User: A tryptophan sits in a loop of my target, an ASCH domain-containing protein from the Terrabacteria group, and my nanobody is modelled against it.

Target: MIISERTAQFGWEDDDGRGMRIIRMIMDGSKTATCSPMFSYTEDELAEIYANKDQIVTVIDKDERPWCNIRMLDVFETPFGDPDPRLVSGEGAGEDAEKFRQDHRLEWKDWFEEQGYALTEQMMLVAEVFELVEVAE

Starting nanobody: QVQLQESGGGLVEAGGSLRLSCLGSGLISGLYRMGWFRQAPGKEREFVASITWSGGSTNYADSVKGRFTISRDNAKNTVYLQMSSLKPEDTAVYYCAGQRPIYQNVWGQGTQVTVSS

Predicted structure:
Amino acid sequence: MIISERTAQFGWEDDDGRGMRIIRMIMDGSKTATCSPMFSYTEDELAEIYANKDQIVTVIDKDERPWCNIRMLDVFETPFGDPDPRLVSGEGAGEDAEKFRQDHRLEWKDWFEEQGYALTEQMMLVAEVFELVEVAE
Amino acid sequence: QVQLQESGGGLVEAGGSLRLSCLGSGLISGLYRMGWFRQAPGKEREFVASITWSGGSTNYADSVKGRFTISRDNAKNTVYLQMSSLKPEDTAVYYCAGQRPIYQNVWGQGTQVTVSS
């Protein structure tokens, strides 16, 4: 597999294996989109994310080991309260936007409480939709 | 542009103490956890300690429990690693890191800690 200079990293040392579970979902095709609150990016970082559109990105783990390549198909903004269907489906919620929202309320609960932010329906997300290209051997 | 800068490394005798500092700049509110990692020559980088933004949750590697303490001062955007009862096997480059939920983790440049017997 050719390693791209463009990377997407998942995982942290004490994440109870969450990062690797996400990577495995990408590799088995059950995860085809991802998102983050827009406020969590600097302007420069947001520009880099948009520059990944139509590019090959290498998925890496917490130790920077490469696992697969994806092609970034689209990068866009969508409100948390009315999320784009490609994001809802790509995150494994099918057509169920409320399941998508509840999953992310749980996933981000501690982070938002630590930062003092409210997770509102008007909060903007940056969404990335992608397809698997190649798995590392 | 989030940036992390370590300081406070150096040479210390076994049984001694040292305090590392990690100064953060930029949009650090995008980081979920801050932590310390270390890499000894010829070894893989290993986890040392982590702390949440509020300081309410900490975690330590078994090899440093009871000897190392992570803390933070949010007014100074600084995370500390207080190391005591240092051993030669603690010799490593120590890296400060910030975790994001989904994007790249942020890493500092590293600071050398050398523990002599």
């Amino acid at each position: 597999m050719i390693i791209s200079e463009r990377t997407a990293q998942f995982g942290w040392e004490d994440d109870d294996g969450r990062g690797m579970r996400i990577i495995r979902m990408i590799m088995d095709g059950s995860k085809t989109a991802t998102c983050s609150p827009m406020f969590s990016y600097t302007e420069d970082e947001l520009a880099e994310i948009y520059a990944n559109k139509d590019q090959i990105v290498t998925v890496i783990d917490k130790d920077e080991r490469p696992w697969c390549n994806i092609r970034m198909l689209d990068v866009f903004e969508t409100p948390f309260g009315d999320p784009d269907p490609r994001l809802v489906s790509g995150e494994g919620a099918g057509e169920d936007a409320e399941k998508f929202r509840q999953d992310h309320r749980l996933e981000w609960k501690d982070w938002f409480e630590e930062q003092g932010y409210a997770l509102t329906e008007q909060m903007m997300l940056v969404a990335e939709v992608f397809e698997l290209v190649e798995v590392a051997e | 542009q989030v940036q992390l800068q370590e300081s406070g490394g150096g040479l210390v005798e076994a049984g001694g103490s040292l305090r590392l500092s990690c100064l953060g700049s930029g949009l650090i509110s995008g980081l979920y956890r801050m932590g310390w990692f270390r890499q000894a020559p010829g070894k893989e980088r290993e986890f040392v300690a982590s702390i949440t933004w509020s300081g309410g949750s900490t975690n330590y590697a078994d090899s440093v429990k009871g000897r190392f303490t992570i803390s933070r001062d949010n007014a100074k955007n600084t995370v500390y690693l207080q190391m005591s009862s240092l051993k030669p096997e603690d010799t490593a480059v120590y890296y400060c890191a910030g975790q994001r939920p989904i994007y790249q983790n942020v890493w500092g440049q590293g600071t050398q800690v050398t523990v002599s017997s």

Expert: That is the target's Trp12, numbering each chain sequentially rather than by an antibody scheme. All structures and outcomes here are computed predictions, not assay measurements.

User: Is Ser29Thr a downgrade from the starting design?

Expert: Yes, a predicted downgrade. In CDR1, Ser29 hydrogen-bonds to target Tyr117 and, through its backbone, Gln115. Threonine keeps the hydroxyl, but its methyl may crowd the site; the variant cannot be placed reliably.

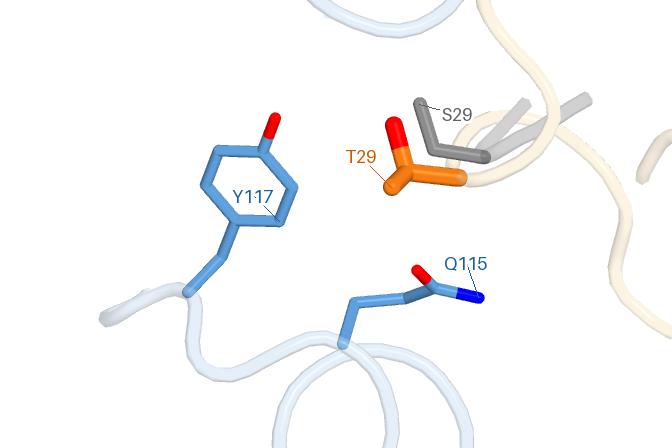
Ser29Thr near target Gln115 and Tyr117, with the old side chain gray, the new orange and target residues blue. In every panel, a dashed line is a polar contact in that particular model; the text follows the consensus of the predictions, so the two can differ.

User: Would Asn105Ser improve the binder?

Expert: Probably not; it looks worse. CDR3's Asn105 rests against target Gln9 and Trp12, with a backbone hydrogen bond to Gln9. Serine may be too short for that packing, though its pose is uncertain.

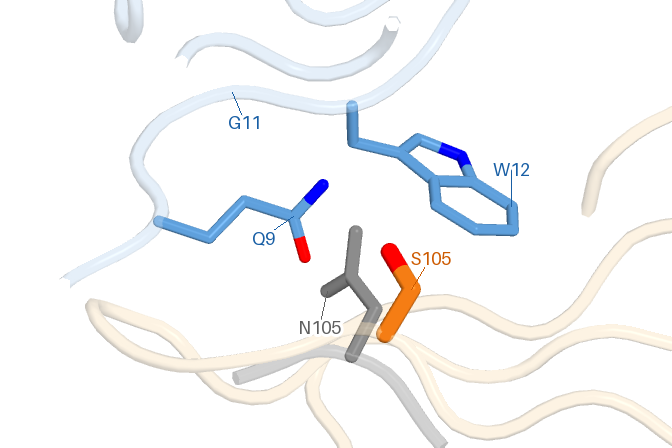
Asn105Ser beside target Gln9, Gly11 and Trp12.

User: Evaluate Gly98Pro + Ile102Leu.

Expert: It probably underperforms by a wide margin. In CDR3, Gly98 grazes target Trp12, while Ile102 lies against Thr34, Cys35 and Ser36. No dependable pose emerges. Proline could distort the loop, but either substitution may be responsible.

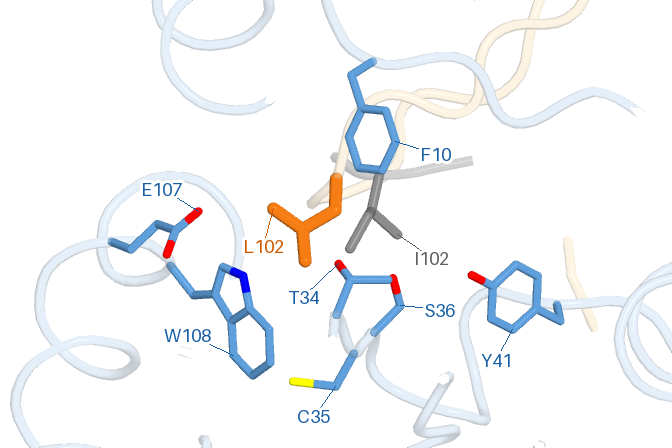
Ile102Leu near target Thr34, Cys35 and Ser36.

User: Would Arg100Ala + Ile102Thr compromise the hold?

Expert: Yes, that is likely. Alanine cannot make Arg100's salt bridge to target Glu45, and threonine offers less hydrophobic surface at 102. With the placement unresolved, both explanations remain tentative.

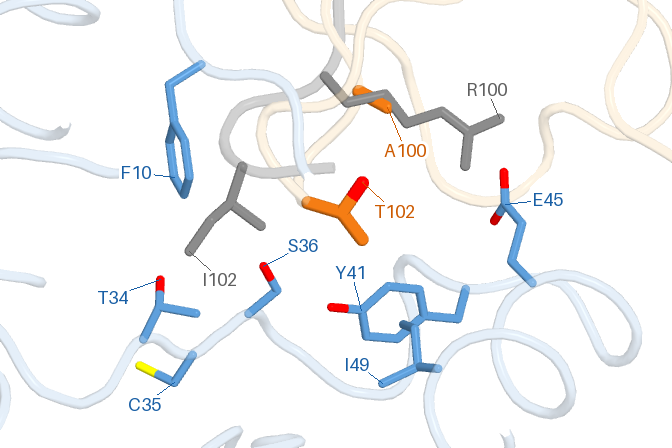
Arg100Ala + Ile102Thr near target Thr34, Ser36 and Glu45.

User: Might Ser50Pro + Gly98Ile + Gln99Glu + Ile102Leu bind more poorly?

Expert: Yes, poorer binding is expected, with no clear docking. Proline lacks the hydroxyl that CDR2's Ser50 offers target Asp14. Positions 98 and 99, beside target Trp12, gain bulk and charge respectively, and 102 changes shape. No single cause stands out.

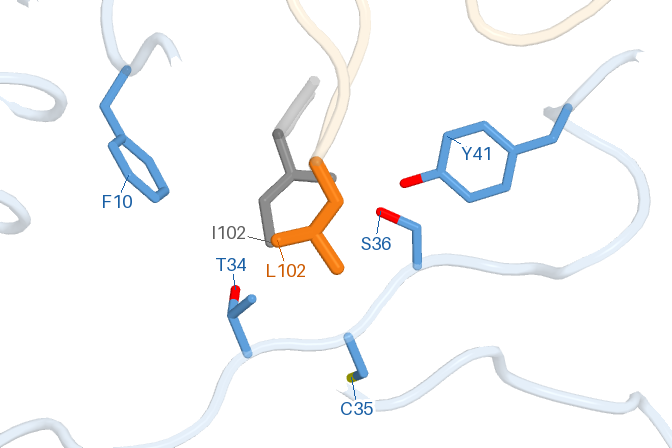
Ile102Leu, overlaid on the earlier pose, near target Thr34, Cys35 and Ser36.

User: True or false: Ser54Val + Gly55Asp + Tyr103Gln + Asn105His binds less tightly.

Expert: True, as predicted, and its pose is uncertain. Valine removes a hydroxyl that bonds to target Glu114, and Asp55 could repel that glutamate. Tyr103's ring, against target Tyr41 and Ile49, also goes, as does Asn105's amide beside Trp12.

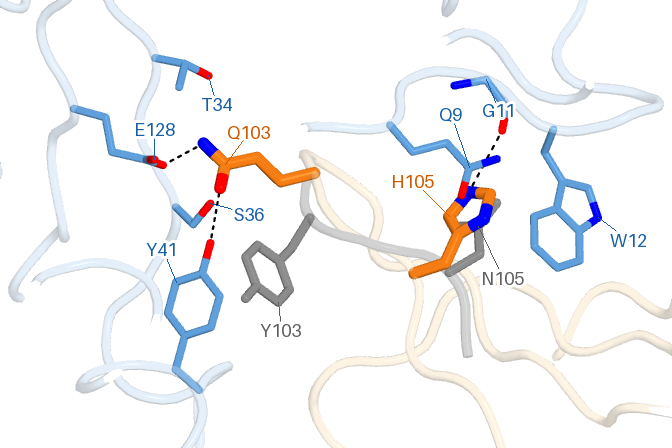
Tyr103Gln + Asn105His near target Gln9, Trp12 and Tyr41.

User: Should Ile102Val count as a downgrade?

Expert: No, a predicted upgrade, and it becomes the incumbent. Isoleucine contacts target Thr34, Cys35 and Ser36; valine contacts Ser36 and Trp108. The smaller branched side chain may let CDR3 settle differently: Arg100 gains a hydrogen bond to target Ser40's backbone, although Ser29 and Ser50 each lose one.

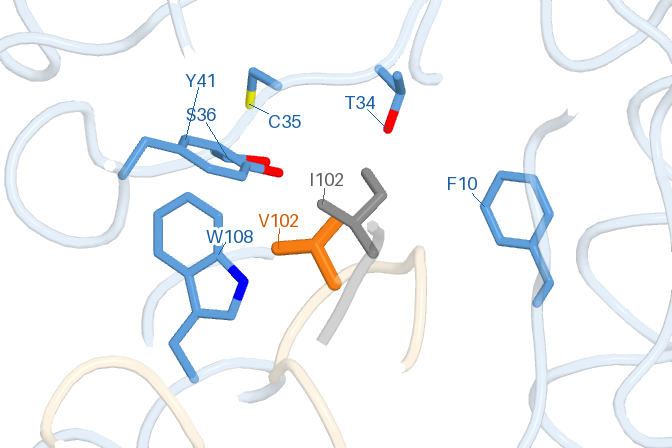
Ile102Val among target Thr34, Cys35, Ser36 and Trp108.

User: Would Gly30Asp + Thr52Ser + Arg100Lys + Val102Leu make it better?

Expert: Probably not; it looks far worse and has no trustworthy pose. Lysine keeps the charge but may not bridge target Ser40 and Glu45 as arginine does. Leucine enlarges 102, Asp30 adds charge near target Trp111, and Ser52 trims a side chain touching Glu114. Their effects cannot be separated.

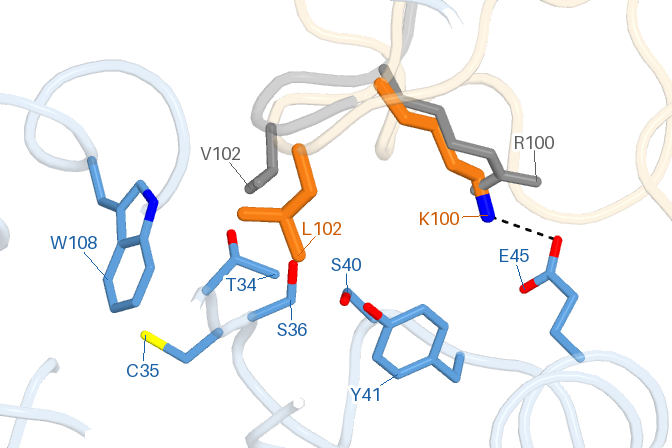
Arg100Lys + Val102Leu near target Ser36, Ser40, Glu45 and Trp108.

User: How does Arg33Gly compare with the incumbent?

Expert: It probably underperforms. CDR1's Arg33 forms a salt bridge with target Asp14, whereas glycine makes no lasting contact. A new hydrogen bond from Gln99 to target Trp12 apparently cannot compensate.

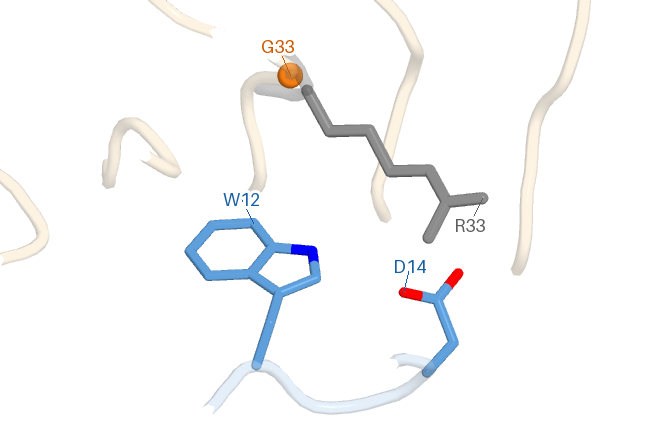
Arg33Gly beside target Trp12 and Asp14.

User: Would Thr52Ser + Pro101Phe loosen the hold?

Expert: Yes, it probably would. Phenylalanine extends proline's contact with target Trp111 to Pro37, Ser40 and Trp108. However, Ser52 only brushes target Glu114, and Leu31 loses its backbone bond to Gln115. Those losses may outweigh the added packing.

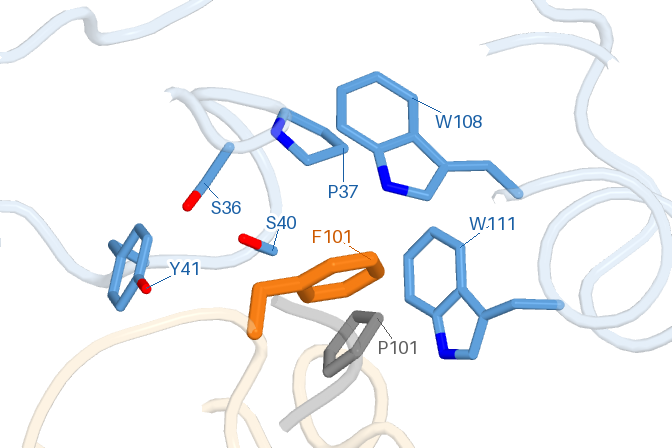
Pro101Phe among target Pro37, Ser40, Trp108 and Trp111.

User: Might Gly98Ile + Asn105Asp bind more poorly?

Expert: Yes, much poorer binding is expected, without a settled pose. In the incumbent, Asn105 lies against target Trp12 and hydrogen-bonds to Gly11's backbone. Aspartate lacks the amide donor, and Ile98 may crowd the tryptophan.

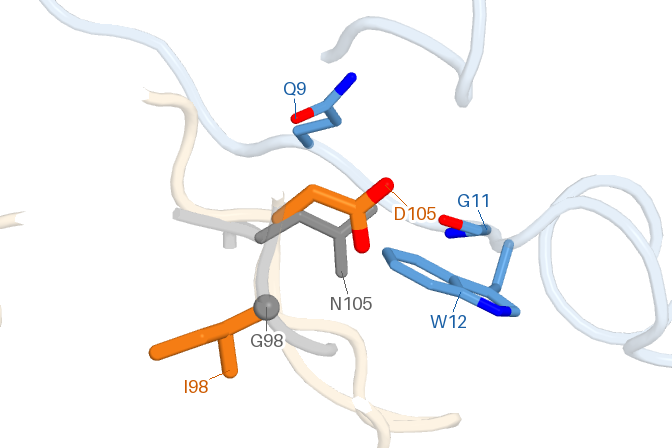
Gly98Ile + Asn105Asp, overlaid on the earlier pose, near target Gly11 and Trp12.

User: True or false: Asn105Ser binds less tightly in the Val102 background.

Expert: True, far less tightly by prediction. Again no pose is convincing, which suggests that serine cannot replace asparagine's reach toward target Gly11 and Trp12.

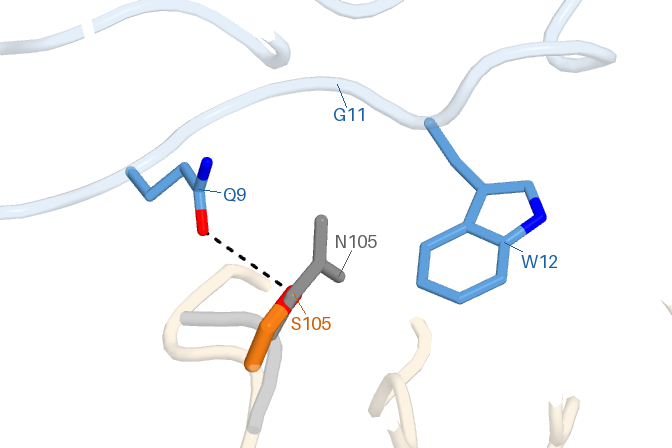
Asn105Ser near target Gln9, Gly11 and Trp12.

User: Is Tyr32Leu + Thr52Ser + Tyr103Arg + Gln104Arg a downgrade?

Expert: No, a large predicted upgrade, and the new incumbent. Tyr103, which in the Val102 design hydrogen-bonds to target Glu128, gives way to an arginine that forms a salt bridge there and lies along Tyr41 and Ile49. Arg104 trades glutamine's bonds to target Gln9 for a salt bridge with Glu64, still contacting Thr7. Leu32 keeps target Trp111 but loses Glu114, and Ser52 contributes little contact. Charge pairing plausibly helps, but the four substitutions share the result.

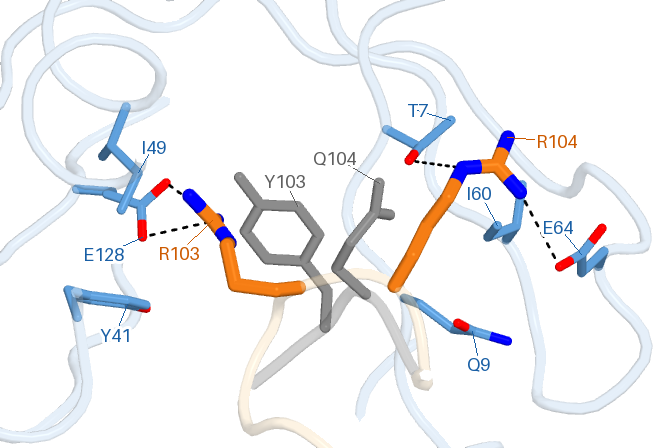
Tyr103Arg + Gln104Arg near target Thr7, Tyr41, Glu64 and Glu128, with the old binder overlaid on the new pose.

User: Would Ser29Asn + Arg33Asn + Arg100Phe + Asn105Gln be an improvement?

Expert: Probably not; it looks much worse, and its placement is unreliable. It removes the arginines paired with target Asp14 and Glu45, a plausible cost. It also enlarges residue 29, near target Gln115, and residue 105, against Trp12.

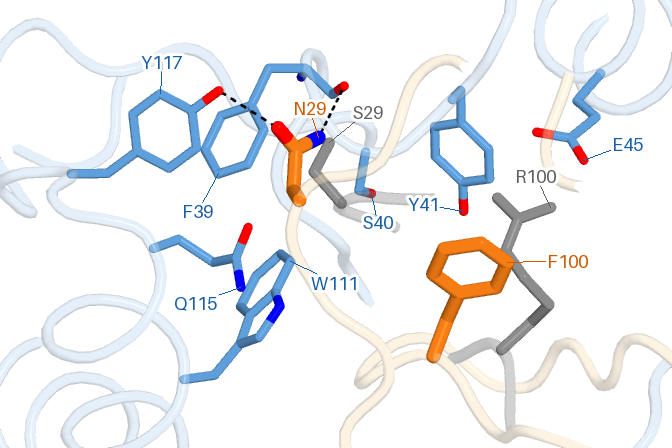
Ser29Asn + Arg100Phe near target Ser40, Glu45, Trp111 and Gln115.

User: Evaluate Gly56Ser + Pro101Phe.

Expert: It probably outperforms the incumbent, and replaces it. Proline touches target Ser36 and Trp111; phenylalanine adds Pro37, Ser40 and Trp108, plus a backbone bond to Tyr41. Ser56 just grazes target Glu114, where glycine had no stable contact, while the backbone bonds of Trp53 and Ser54 shift from Asp110 to Glu114. The ring appears to suit this aromatic patch, but it also featured in a poorer design, so context or Ser56 may matter.

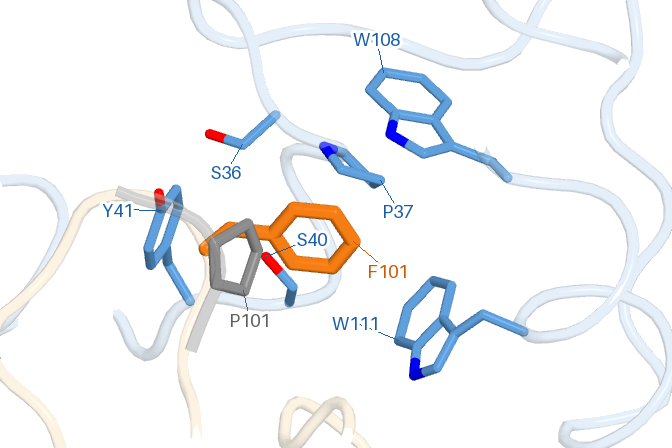
Pro101Phe against target Ser36, Pro37, Tyr41, Trp108 and Trp111.

User: Would Arg103Lys compromise the hold?

Expert: Yes, likely by a lot. Lysine pairs with target Glu48 instead of Glu128 and keeps Tyr41 but loses Ile49. Phe101's backbone bond to Tyr41 disappears too. Charge alone seems insufficient; arginine's reach and flat guanidinium group may matter.

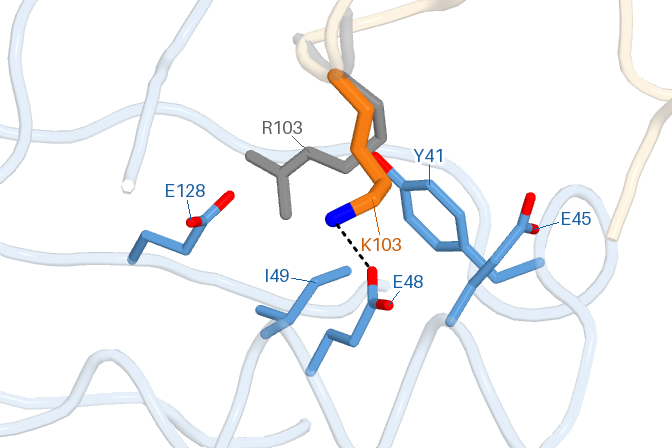
Arg103Lys among target Tyr41, Glu48, Ile49 and Glu128.

User: Might Arg103Tyr + Arg104Gln bind more poorly?

Expert: Yes, far poorer binding is expected. Tyrosine still packs against target Tyr41 and Ile49 and hydrogen-bonds to Glu48, while glutamine bonds to Thr7. Both salt bridges, to Glu128 and Glu64, vanish. This reversal supports the value of the arginine pair.

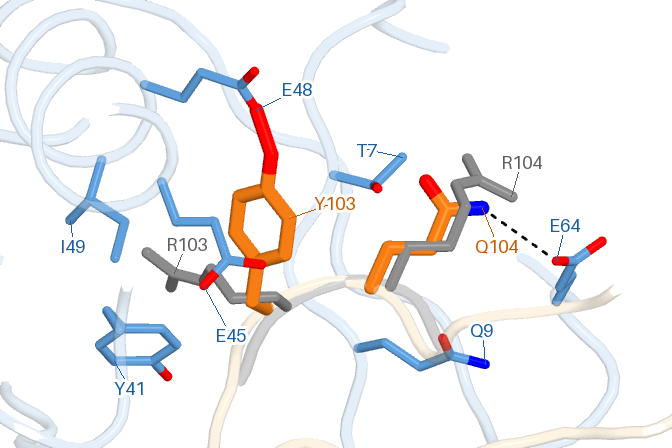
Arg103Tyr + Arg104Gln near target Thr7, Tyr41, Glu48 and Glu64.

User: Which design is best overall, and what does this target want?

Expert: The best carries Tyr32Leu + Thr52Ser + Gly56Ser + Pro101Phe + Ile102Val + Tyr103Arg + Gln104Arg. It is predicted to be far better than the start, with a confidently modelled interface.

Final nanobody: QVQLQESGGGLVEAGGSLRLSCLGSGLISGLLRMGWFRQAPGKEREFVASISWSGSSTNYADSVKGRFTISRDNAKNTVYLQMSSLKPEDTAVYYCAGQRFVRRNVWGQGTQVTVSS

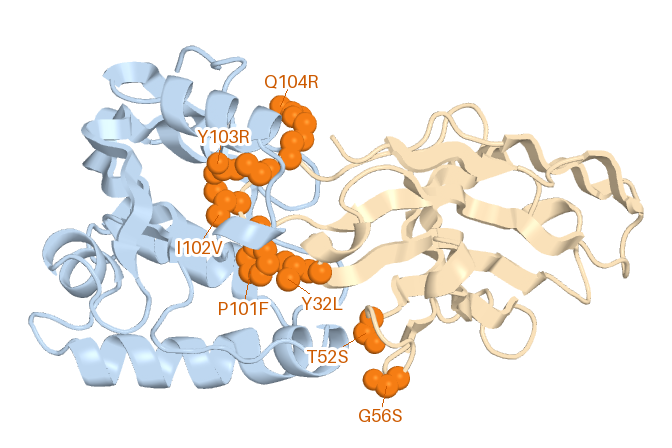
The final complex, with the target pale blue, the binder pale orange and substituted side chains as orange spheres.

The predictions favor arginines at binder positions 33, 100, 103 and 104, facing target Asp14, Glu45, Glu128 and Glu64. They favor surrounding target Trp12 with Arg33, Phe37, Ala97, Gln99 and Asn105, while the backbone at 53 and 54 bonds to target Glu114. Position 102 suits a small branched valine, which ends up against target Ala8, Phe10 and Thr34. In the final background, an aromatic ring at 101 fits beside target Trp108 and Trp111.

They disfavor threonine at 29, glycine at 33, lysine at 103 and serine at 105. Replacing Gly98 or Arg100, or putting leucine at 102, also looks unpromising, although those substitutions appear only in combinations.